The target is a ribosomal protein/NADH dehydrogenase domain-containing protein from Fungi incertae sedis.

Target sequence: MTIGRFTQQLKELRIHCSQTAAGSKGTRDFVLNQFAQIKSANPTIPILVREAQNVEARVFGRYANGVERKIVLESLDESSVAEKIRQIVETAPSRAQV

Starting antibody Fv, numbered sequentially along each chain: VH: EVQLQQSGVELVRAGSSVKMSCKASGYSIYYYASNWVKQRPGQGLEWIGYNIDFLGWKAYNEKFKGKTTLTVDKSSSTAYMQLRSLTSEDSAVYFCARLTSSPSSNSKGYWGQGTTLTVSS VL: DIQMTQIPSSLSASLGDRVSISCRASQDIRKALNWYQQKPDGTIKLLIYFSSKLNSGVPSRFSGSGSGTDYSLTISNLEQEDIATYFCQQTVEFPYTFGGGTKLEIK

Predicted structure:
């Protein structure tokens, strides 16, 4: 599955995971294998990857008008992580519409 | 066009150190893992480790931990591998590579041409 | 560590033949398997990634298949340029590991 251009309403993407914990493996694999392509396709949108010991793997999208969305990624495999991230970056909540 | 250009042949004495380079063009080395692979005749290919500078992440094959140091210089788009305390067992061809296992159709693997290291007594 | 067992270690075949190379992992690698070609001059390129996906610019006579622990590379209609050593590699977990290689010769 390929993640393309982000919705215009997305202002920031944040990914939290552990470099070592088992529940973050799918998220780590996603970052290692797909992040550079996604960043290249969306060069102006900040994408932050935060690592912490024992953190629940998750992704946040911040949108226009201060709207945020969170999706839990813990224990998902790489392809499921990619699908969840695609949802958050390719769509926007109705309240974020301008 | 993506290219990984490695430094030239190295002939070094046992006990010394060597630092070899891998210059990336056609992409930003900052965002991609730079992998290193050793090939001795009859030993096949061994993964040494990777470094991805943007994340501050490195991983080493335990066999090479303590022997190797992996670094990246973002400004010159160059990855480096240093080998220390060289022995004849370190004589090999060393490759840098950008590897992928992603099912995405835009993912591609790229390999440098290899650097031949010969360690003399 | 995941062991990758590759057979055969060498293979001799005729132009136009169809050959298959086997790669077995010591545990499930969930299709995270690549195939590489190393030409006699030492250069290496990616042929197949994620078990069965053909890399850009690779002729369609190369194909990959498999899942779980068992994978194969098939080369149809062998050509002179296919003289090379072929390696499989798992990328499911660190350390990444390679098969022992298959040296292909054309008789």
């Amino acid at each position: 599955m390929t993640i393309g251009r982000f919705t215009q309403q997305l202002k920031e993407l944040r990914i939290h995971c552990s470099q070592t914990a088992a529940g973050s493996k799918g998220t780590r694999d996603f970052v290692l294998n797909q992040f550079a392509q996604i960043k290249s396709a969306n060069p102006t949108i900040p994408i932050l990857v935060r690592e912490a010991q024992n953190v629940e793997a998750r992704v946040f999208g911040r949108y226009a008008n201060g709207v945020e969305r969170k999706i839990v990624l813990e224990s998902l495999d790489e392809s499921s992580v990619a699908e969840k991230i695609r949802q958050i970056v390719e769509t926007a909540p109705s309240r974020a519409q301008v | 066009e993506v290219q990984l250009q490695q430094s030239g042949v190295e002939l070094v004495r046992a006990g010394s150190s060597v630092k070899m380079s891998c210059k990336a063009s056609g992409y930003s080395i900052y965002y991609y893992a730079s992998n290193w692979v050793k090939q001795r005749p009859g030993q096949g290919l061994e993964w040494i480790g990777y470094n991805i500078d943007f994340l501050g992440w490195k991983a080493y094959n335990e066999k090479f931990k303590g022997k190797t140091t992996l670094t990246v210089d973002k400004s010159s788009s160059t990855a480096y591998m240093q080998l220390r305390s060289l022995t004849s067992e370190d004589s090999a061809v060393y490759f840098c590579a950008r590897l992928t296992s992603s099912p995405s159709s835009n993912s591609k693997g790229y390999w440098g041409q290899g650097t031949t290291l010969t360690v003399s007594s | 560590d995941i062991q990758m067992t590759q057979i055969p270690s060498s293979l001799s075949a005729s132009l136009g033949d169809r050959v298959s190379i086997s790669c077995r992992a010591s545990q499930d690698i969930r299709k995270a398997l690549n195939w590489y070609q190393q030409k006699p001059d030492g250069t290496i390129k990616l042929l197949i990634y994620f078990s069965s996906k053909l890399n850009s610019g690779v002729p369609s006579r190369f194909s990959g298949s498999g899942s779980g622990t068992d994978y194969s590379l098939t080369i149809s209609n062998l050509e002179q340029e296919d003289i090379a050593t072929y390696f499989c590699q798992q990328t499911v977990e660190f350390p990444y590991t390679f098969g022992g290689g298959t040296k292909l010769e054309i008789k």

Every structure and binding outcome here comes from prediction, and nothing has been measured.

Q: What does heavy-chain Y50F/F54L/S101D/S102R do to the starting design?

A: It is predicted to be strongly deleterious. Originally, heavy-chain Phe54 rests against target Phe35 and Ser101 hydrogen-bonds to target Asn33, while Tyr50 and Ser102 only graze the surface. Disturbing those two contacts may be costly, but the variant cannot be placed reliably, so the cause stays open.

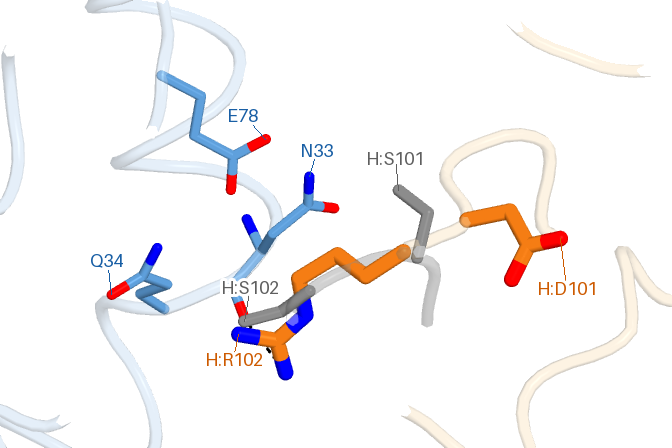
Heavy-chain S102R and S101D beside target Asn33, Gln34 and Glu78, with old side chains gray, new ones orange and target residues blue. These views use one predicted model apiece and draw its polar contacts as dashes; the description keeps to bonds found in a majority of the models.

Q: How does heavy-chain Y50R/S107R fare?

A: The pair is predicted to be neutral, and the starting design stays. Both arginines turn glancing contacts into hydrogen bonds, Arg50 with target Gln19 and Arg107 with target Leu32 and Asn33. Losses elsewhere may cancel the gain, including heavy-chain Trp57's packing against target Leu32 and Ser101's bond to target Asn33.

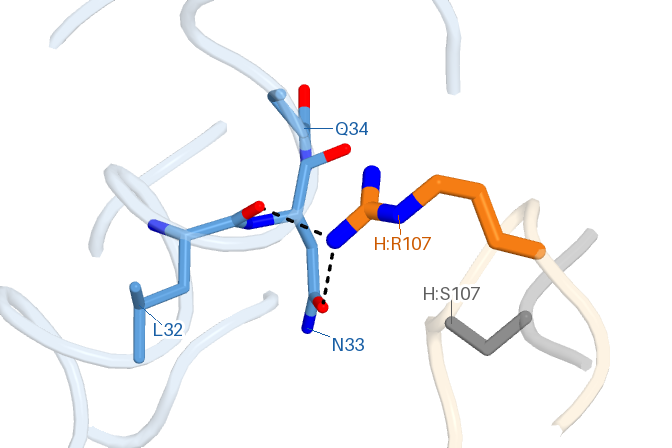
Heavy-chain S107R with target Leu32, Asn33 and Gln34.

Q: What about heavy-chain W57H/S107Q?

A: This variant is predicted to be deleterious. Trp57, in CDR-H2, spans target Cys17, Gln19, Arg28, Leu32 and Glu51, whereas Ser107 just brushes target Asn33. A smaller histidine probably cannot cover that patch, though there is no trustworthy pose to check.

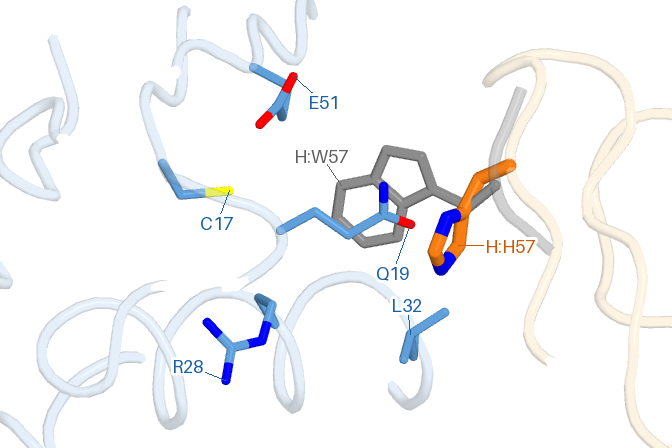
Heavy-chain W57H with target Cys17, Gln19, Arg28, Leu32 and Glu51.

Q: What happens when heavy-chain S102G joins light-chain A32D/V92Y?

A: The combination is predicted to be beneficial and becomes the best design so far. Light-chain Ala32 had no stable contact, but aspartate forms a salt bridge with target Lys25, despite the like charge of target Asp29 nearby. Light-chain Tyr92 loses valine's backbone bond to that lysine, and heavy-chain Gly102 touches little.

Heavy-chain Ser101 now bonds to target Asp29 and holds target Asn33 through its own backbone. The salt bridge and this rearrangement could both contribute.

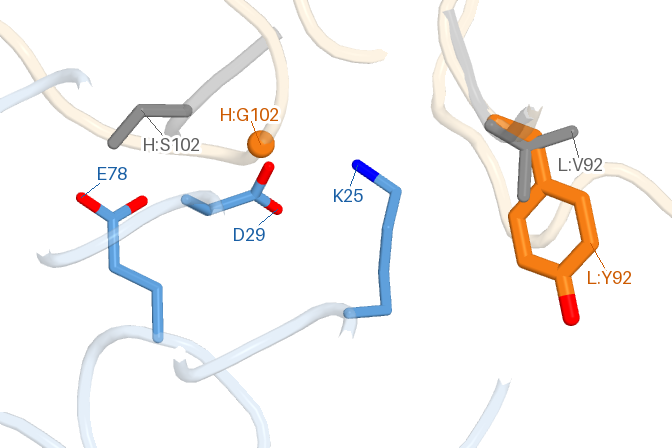
Heavy-chain S102G and light-chain V92Y with target Lys25, Asp29 and Glu78.

Q: What is the effect of heavy-chain K58Q/S101K/G102R/S104K?

A: The predicted effect is deleterious. Lys101 and Arg102 form salt bridges with target Asp29 and Glu78, but Ser101's hydrogen bonds disappear, as does position 104's packing against target Asn33. Position 58 remains peripheral. The pose shifts, suggesting that these long side chains reach their partners at the expense of the overall fit.

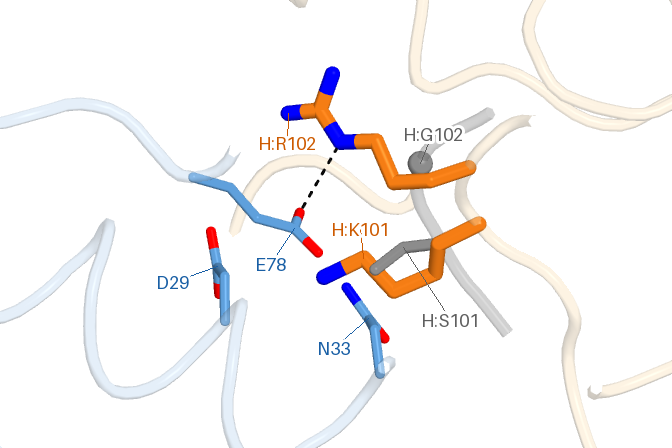
Heavy-chain S101K and G102R with target Asp29, Asn33 and Glu78.

Q: And heavy-chain T100R/P103Q?

A: These substitutions are predicted to be beneficial, and both are carried forward. Pro103, in CDR-H3, simply lay against target Glu78. Glutamine hydrogen-bonds to target Asp77 and bonds to Glu78 through its backbone, which in proline has no NH to donate. Arg100 makes only a faint new contact with target Asn33, so Gln103 seems the likelier contributor.

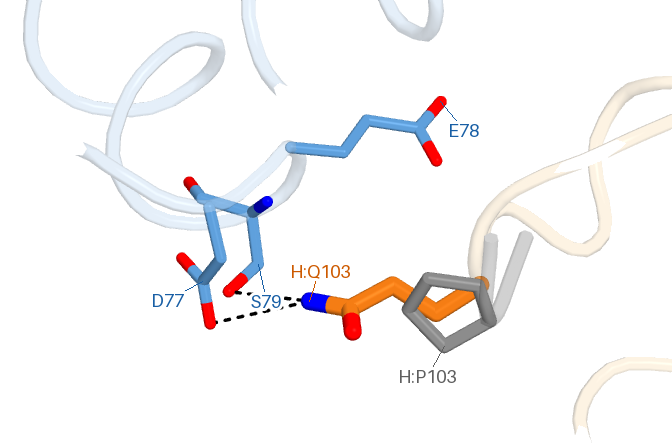
Heavy-chain P103Q with target Asp77, Glu78 and Ser79.

Q: What comes of heavy-chain Q103P with light-chain F94V?

A: The variant is predicted to be deleterious. Proline gives up the bonds to target Asp77 and Glu78 for packing alone. Light-chain position 94 loses only a slight touch on target Gln19, so the missing hydrogen bonds are the more plausible cause.

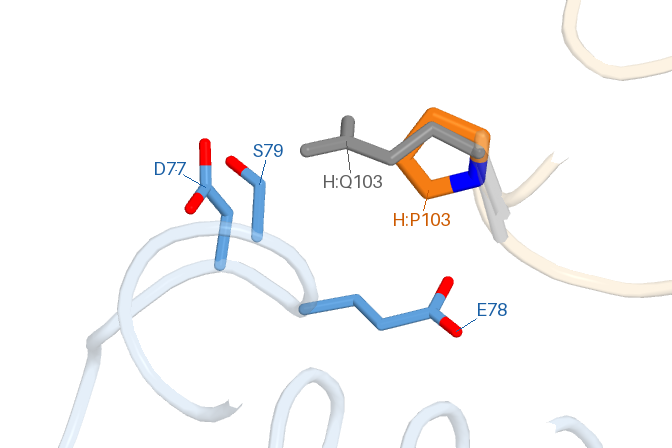
Heavy-chain Q103P with target Asp77, Glu78 and Ser79.

Q: How does heavy-chain L55M/Q103I/S104H do alongside light-chain T91E?

A: This set is predicted to be strongly deleterious. Heavy-chain Met55 keeps leucine's contacts with target Val31 and Val49, and light-chain Glu91 keeps the backbone bond to target Lys25. The clearer damage is in CDR-H3, where Ile103 and His104 pack against target Gln34 but abandon the hydrogen bonds to target Asp77 and Glu78.

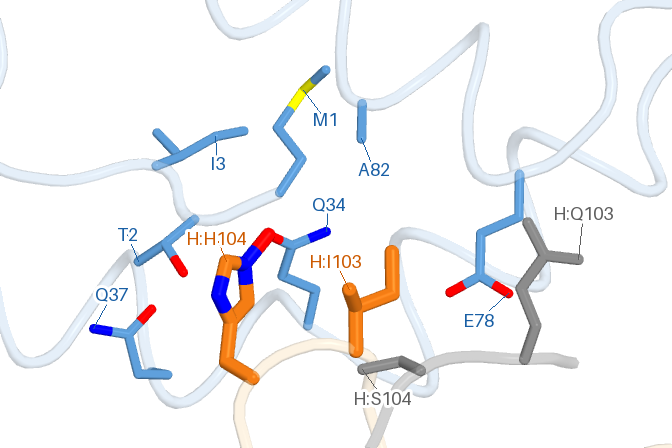
Heavy-chain Q103I and S104H with target residues including Gln34, Gln37 and Glu78.

Q: Where does heavy-chain K58E/R100L/Q103P lead?

A: It is predicted to be deleterious. Glu58 gains a backbone bond to target Gln19, while Leu100 loses touch with the target. Pro103 again forfeits the bonds to target Asp77 and Glu78, strengthening the case for glutamine.

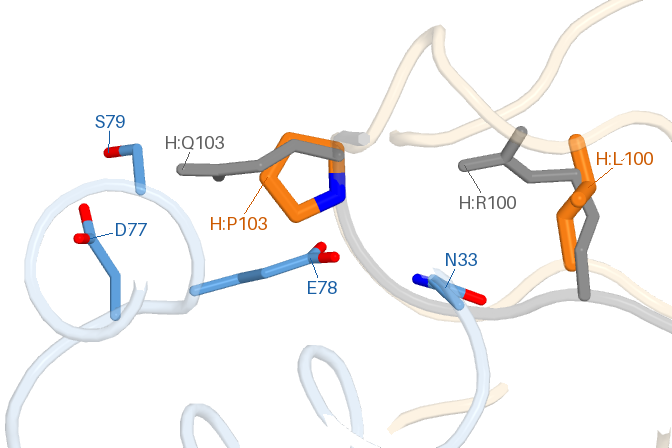
Heavy-chain Q103P and R100L with target Asn33, Asp77, Glu78 and Ser79.

Q: What does heavy-chain L55G/G102A/S104G/S107D do?

A: The result is predicted to be strongly deleterious. Gly55 has no side chain to cover target Val31 and Val49, and both serine replacements let go of target Asn33. Ala102 gains packing against target Asp29 and Glu78, but neighboring Ser101 loses its bonds to target Asp29 and Asn33. Hydrophobic and polar contacts suffer together, so the blame may be shared.

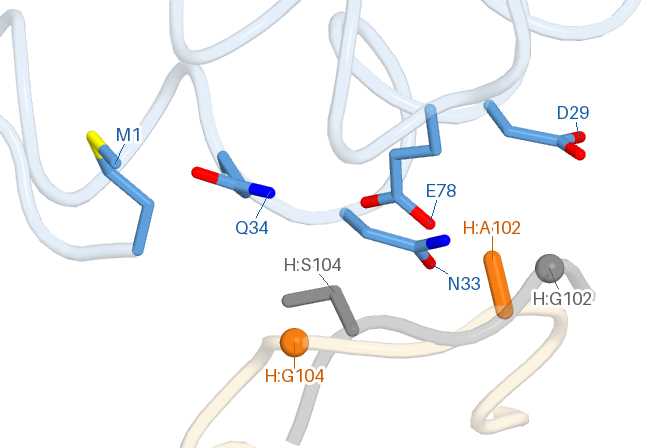
Heavy-chain G102A and S104G with target residues including Asp29, Asn33 and Glu78.

Q: How about heavy-chain Y32P/Y50L?

A: Together they are predicted to be deleterious. Pro32 hardly reaches target Ala36, where tyrosine packed, and Leu50 cannot keep Tyr50's hydrogen bond to target Gln19. The pose moves, taking heavy-chain Tyr31 off target Phe35 and Ala36, and Leu55 off target Val31. Proline may be distorting CDR-H1.

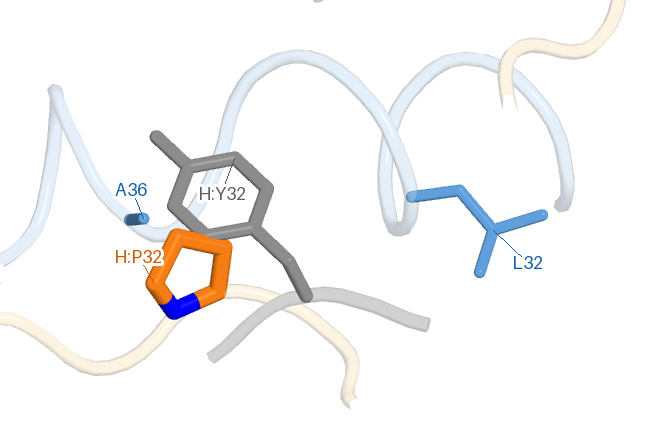
Heavy-chain Y32P with target Leu32 and Ala36.

Q: What follows from heavy-chain K58G with light-chain N55H?

A: The pair is predicted to be beneficial, giving a new best design so far. Heavy-chain Lys58 only skimmed target Gln19, whereas glycine bonds to it through the backbone. Light-chain position 55 has no stable target contact before or after. The gain may be partly indirect, since heavy-chain Gln103 adds contacts with target Asp77 and Glu78, and Ser107 gains a bond to target Asn33.

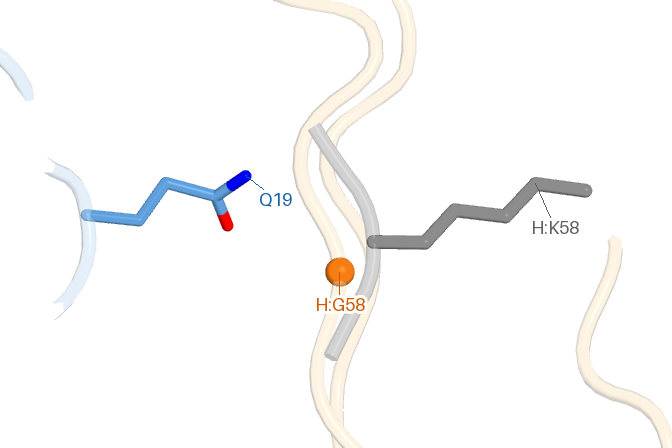
Heavy-chain K58G with target Gln19.

Q: What if heavy-chain Y50H/G58Y is combined with light-chain Y92F/F94L?

A: This variant is predicted to be beneficial, and all four substitutions are kept. Light-chain Phe92 packs against target Lys25, which tyrosine only grazed, and an aromatic ring suits lysine's hydrocarbon stem. Heavy-chain Phe54 also reaches target Val31.

However, both heavy-chain substitutions surrender hydrogen bonds to target Gln19, light-chain Leu94 loses its faint contact there, and heavy-chain Trp57 loses some packing. The bonds to target Gln19 appear dispensable, but the contacts only partly explain the improvement.

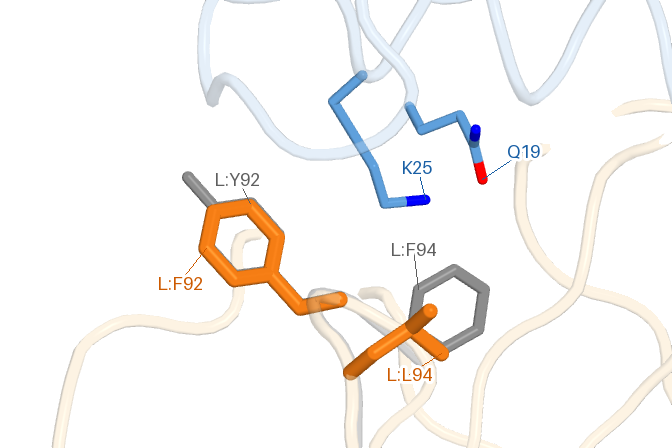
Light-chain Y92F and F94L with target Gln19 and Lys25.

Q: How does heavy-chain L55Y/S105I compare?

A: It is predicted to be strongly deleterious. Tyr55 keeps leucine's partners and adds packing against target Phe35 and a bond to the backbone of target Val31. Yet heavy-chain Tyr31 loses target Phe35 and Phe54 loses target Val31, so the larger ring may displace its neighbors. Position 105 stays clear of the target, though an effect on loop shape is possible.

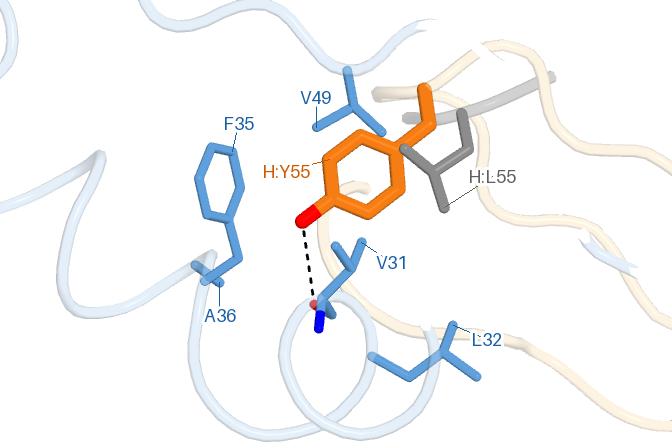
Heavy-chain L55Y with target Val31, Leu32, Phe35, Ala36 and Val49.

Q: What about heavy-chain Y31E/L55R/S104T with light-chain D32Y?

A: The prediction is strongly deleterious. Heavy-chain Glu31 loses tyrosine's packing against target Phe35 and Ala36. Arg55 bonds to the backbone of target Val31 but brings charge into a hydrophobic patch, and Thr104 leaves target Asn33 while still bonding to Glu78. Light-chain Tyr32 replaces the salt bridge to target Lys25 with packing. Any of these could matter.

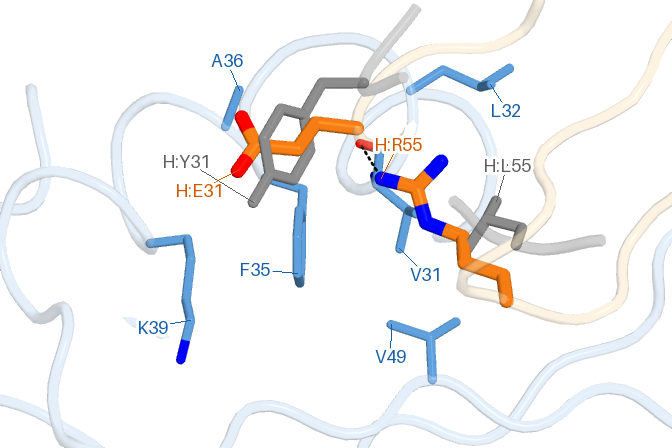
Heavy-chain L55R and Y31E with target residues including Val31, Phe35, Ala36 and Val49.

Q: And heavy-chain L55V/Q103V with light-chain F92E?

A: This too is predicted to be strongly deleterious. Heavy-chain Val103 loses the whole hydrogen-bond network with target Asp77, Glu78 and Ser79, while Val55 trades target Val31 for Phe35. Light-chain Glu92 gives up the packing against target Lys25 and forms no salt bridge in return, despite its complementary charge.

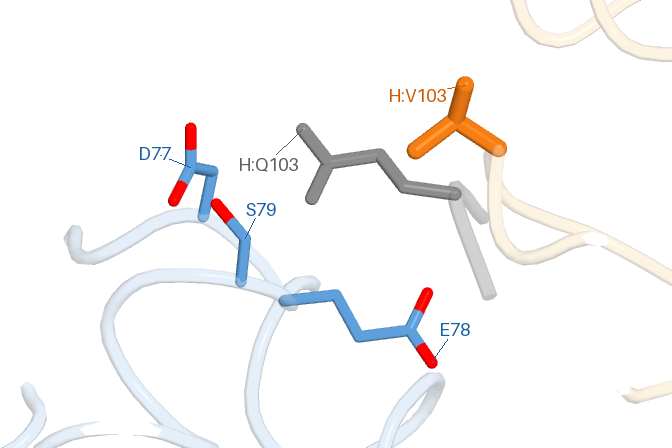
Heavy-chain Q103V with target Asp77, Glu78 and Ser79.

Q: What happens with heavy-chain F54Y/S105W/S107T and light-chain T91E?

A: The combination is predicted to be strongly deleterious. Heavy-chain Tyr54 keeps target Phe35 but loses Val31, Thr107 stays on target Asn33, and Trp105 finds no partner. Light-chain Glu91 retains its backbone bond to target Lys25. Heavy-chain Gln103 loses its bonds to the backbone of target Glu78 and Ser79, hinting at a disturbed CDR-H3.

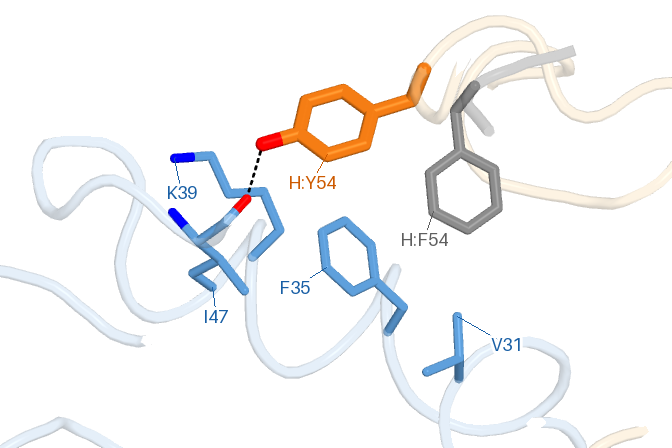
Heavy-chain F54Y with target Val31, Phe35, Lys39 and Ile47.

Q: How does heavy-chain F54Y fare with light-chain T91I?

A: The pair is predicted to be deleterious. Heavy-chain Tyr54 preserves the packing against target Val31 and Phe35 and adds a bond to Val31's backbone, while light-chain Ile91 still bonds to target Lys25. The contacts do not explain the decline.

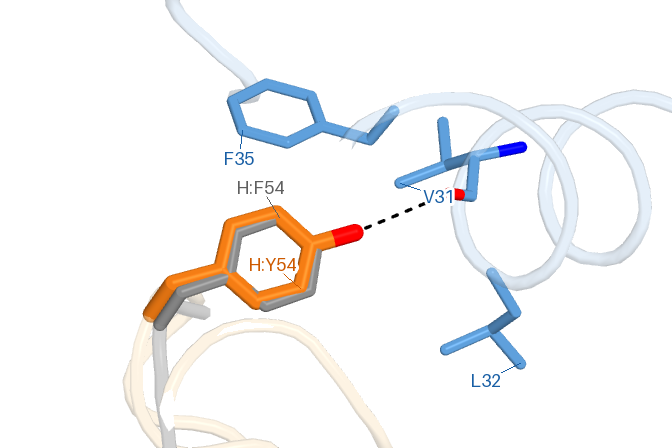
Heavy-chain F54Y with target Val31, Leu32 and Phe35.

The best design overall carries heavy-chain Y50H/K58Y/T100R/S102G/P103Q and light-chain A32D/N55H/V92F/F94L. It is predicted to be far better than the start, with a confidently modelled interface.

Final sequence: VH: EVQLQQSGVELVRAGSSVKMSCKASGYSIYYYASNWVKQRPGQGLEWIGHNIDFLGWYAYNEKFKGKTTLTVDKSSSTAYMQLRSLTSEDSAVYFCARLRSGQSSNSKGYWGQGTTLTVSS VL: DIQMTQIPSSLSASLGDRVSISCRASQDIRKDLNWYQQKPDGTIKLLIYFSSKLHSGVPSRFSGSGSGTDYSLTISNLEQEDIATYFCQQTFELPYTFGGGTKLEIK

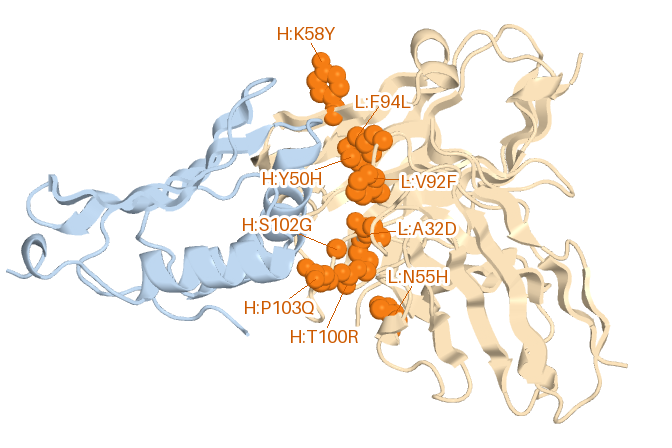
The final complex, with the target pale blue, the binder pale orange and side chains that differ from the start as orange spheres.

Against this target, the predictions favor aromatic and hydrophobic side chains over the patch around target Val31, Leu32, Phe35, Ala36 and Val49, supplied by heavy-chain Tyr31, Tyr32, Ile52, Phe54 and Leu55, with the broad ring of Trp57 alongside. Every variant that replaces Leu55 fares far worse, although none changes it alone.

In CDR-H3, they favor neutral hydrogen-bonding residues: serines at 101, 104 and 107 around target Asp29 and Asn33, and glutamine at 103 for target Asp77, Glu78 and Ser79. At target Lys25, they favor light-chain Asp32 for the charge, Phe92 for packing and Thr91 with its backbone bond.

They argue against proline or hydrophobic residues at heavy-chain 103, charge in the hydrophobic patch, and crowding CDR-H3's serine sites with long basic side chains. An added hydrogen bond or salt bridge seems to offer little when it displaces contacts already in place.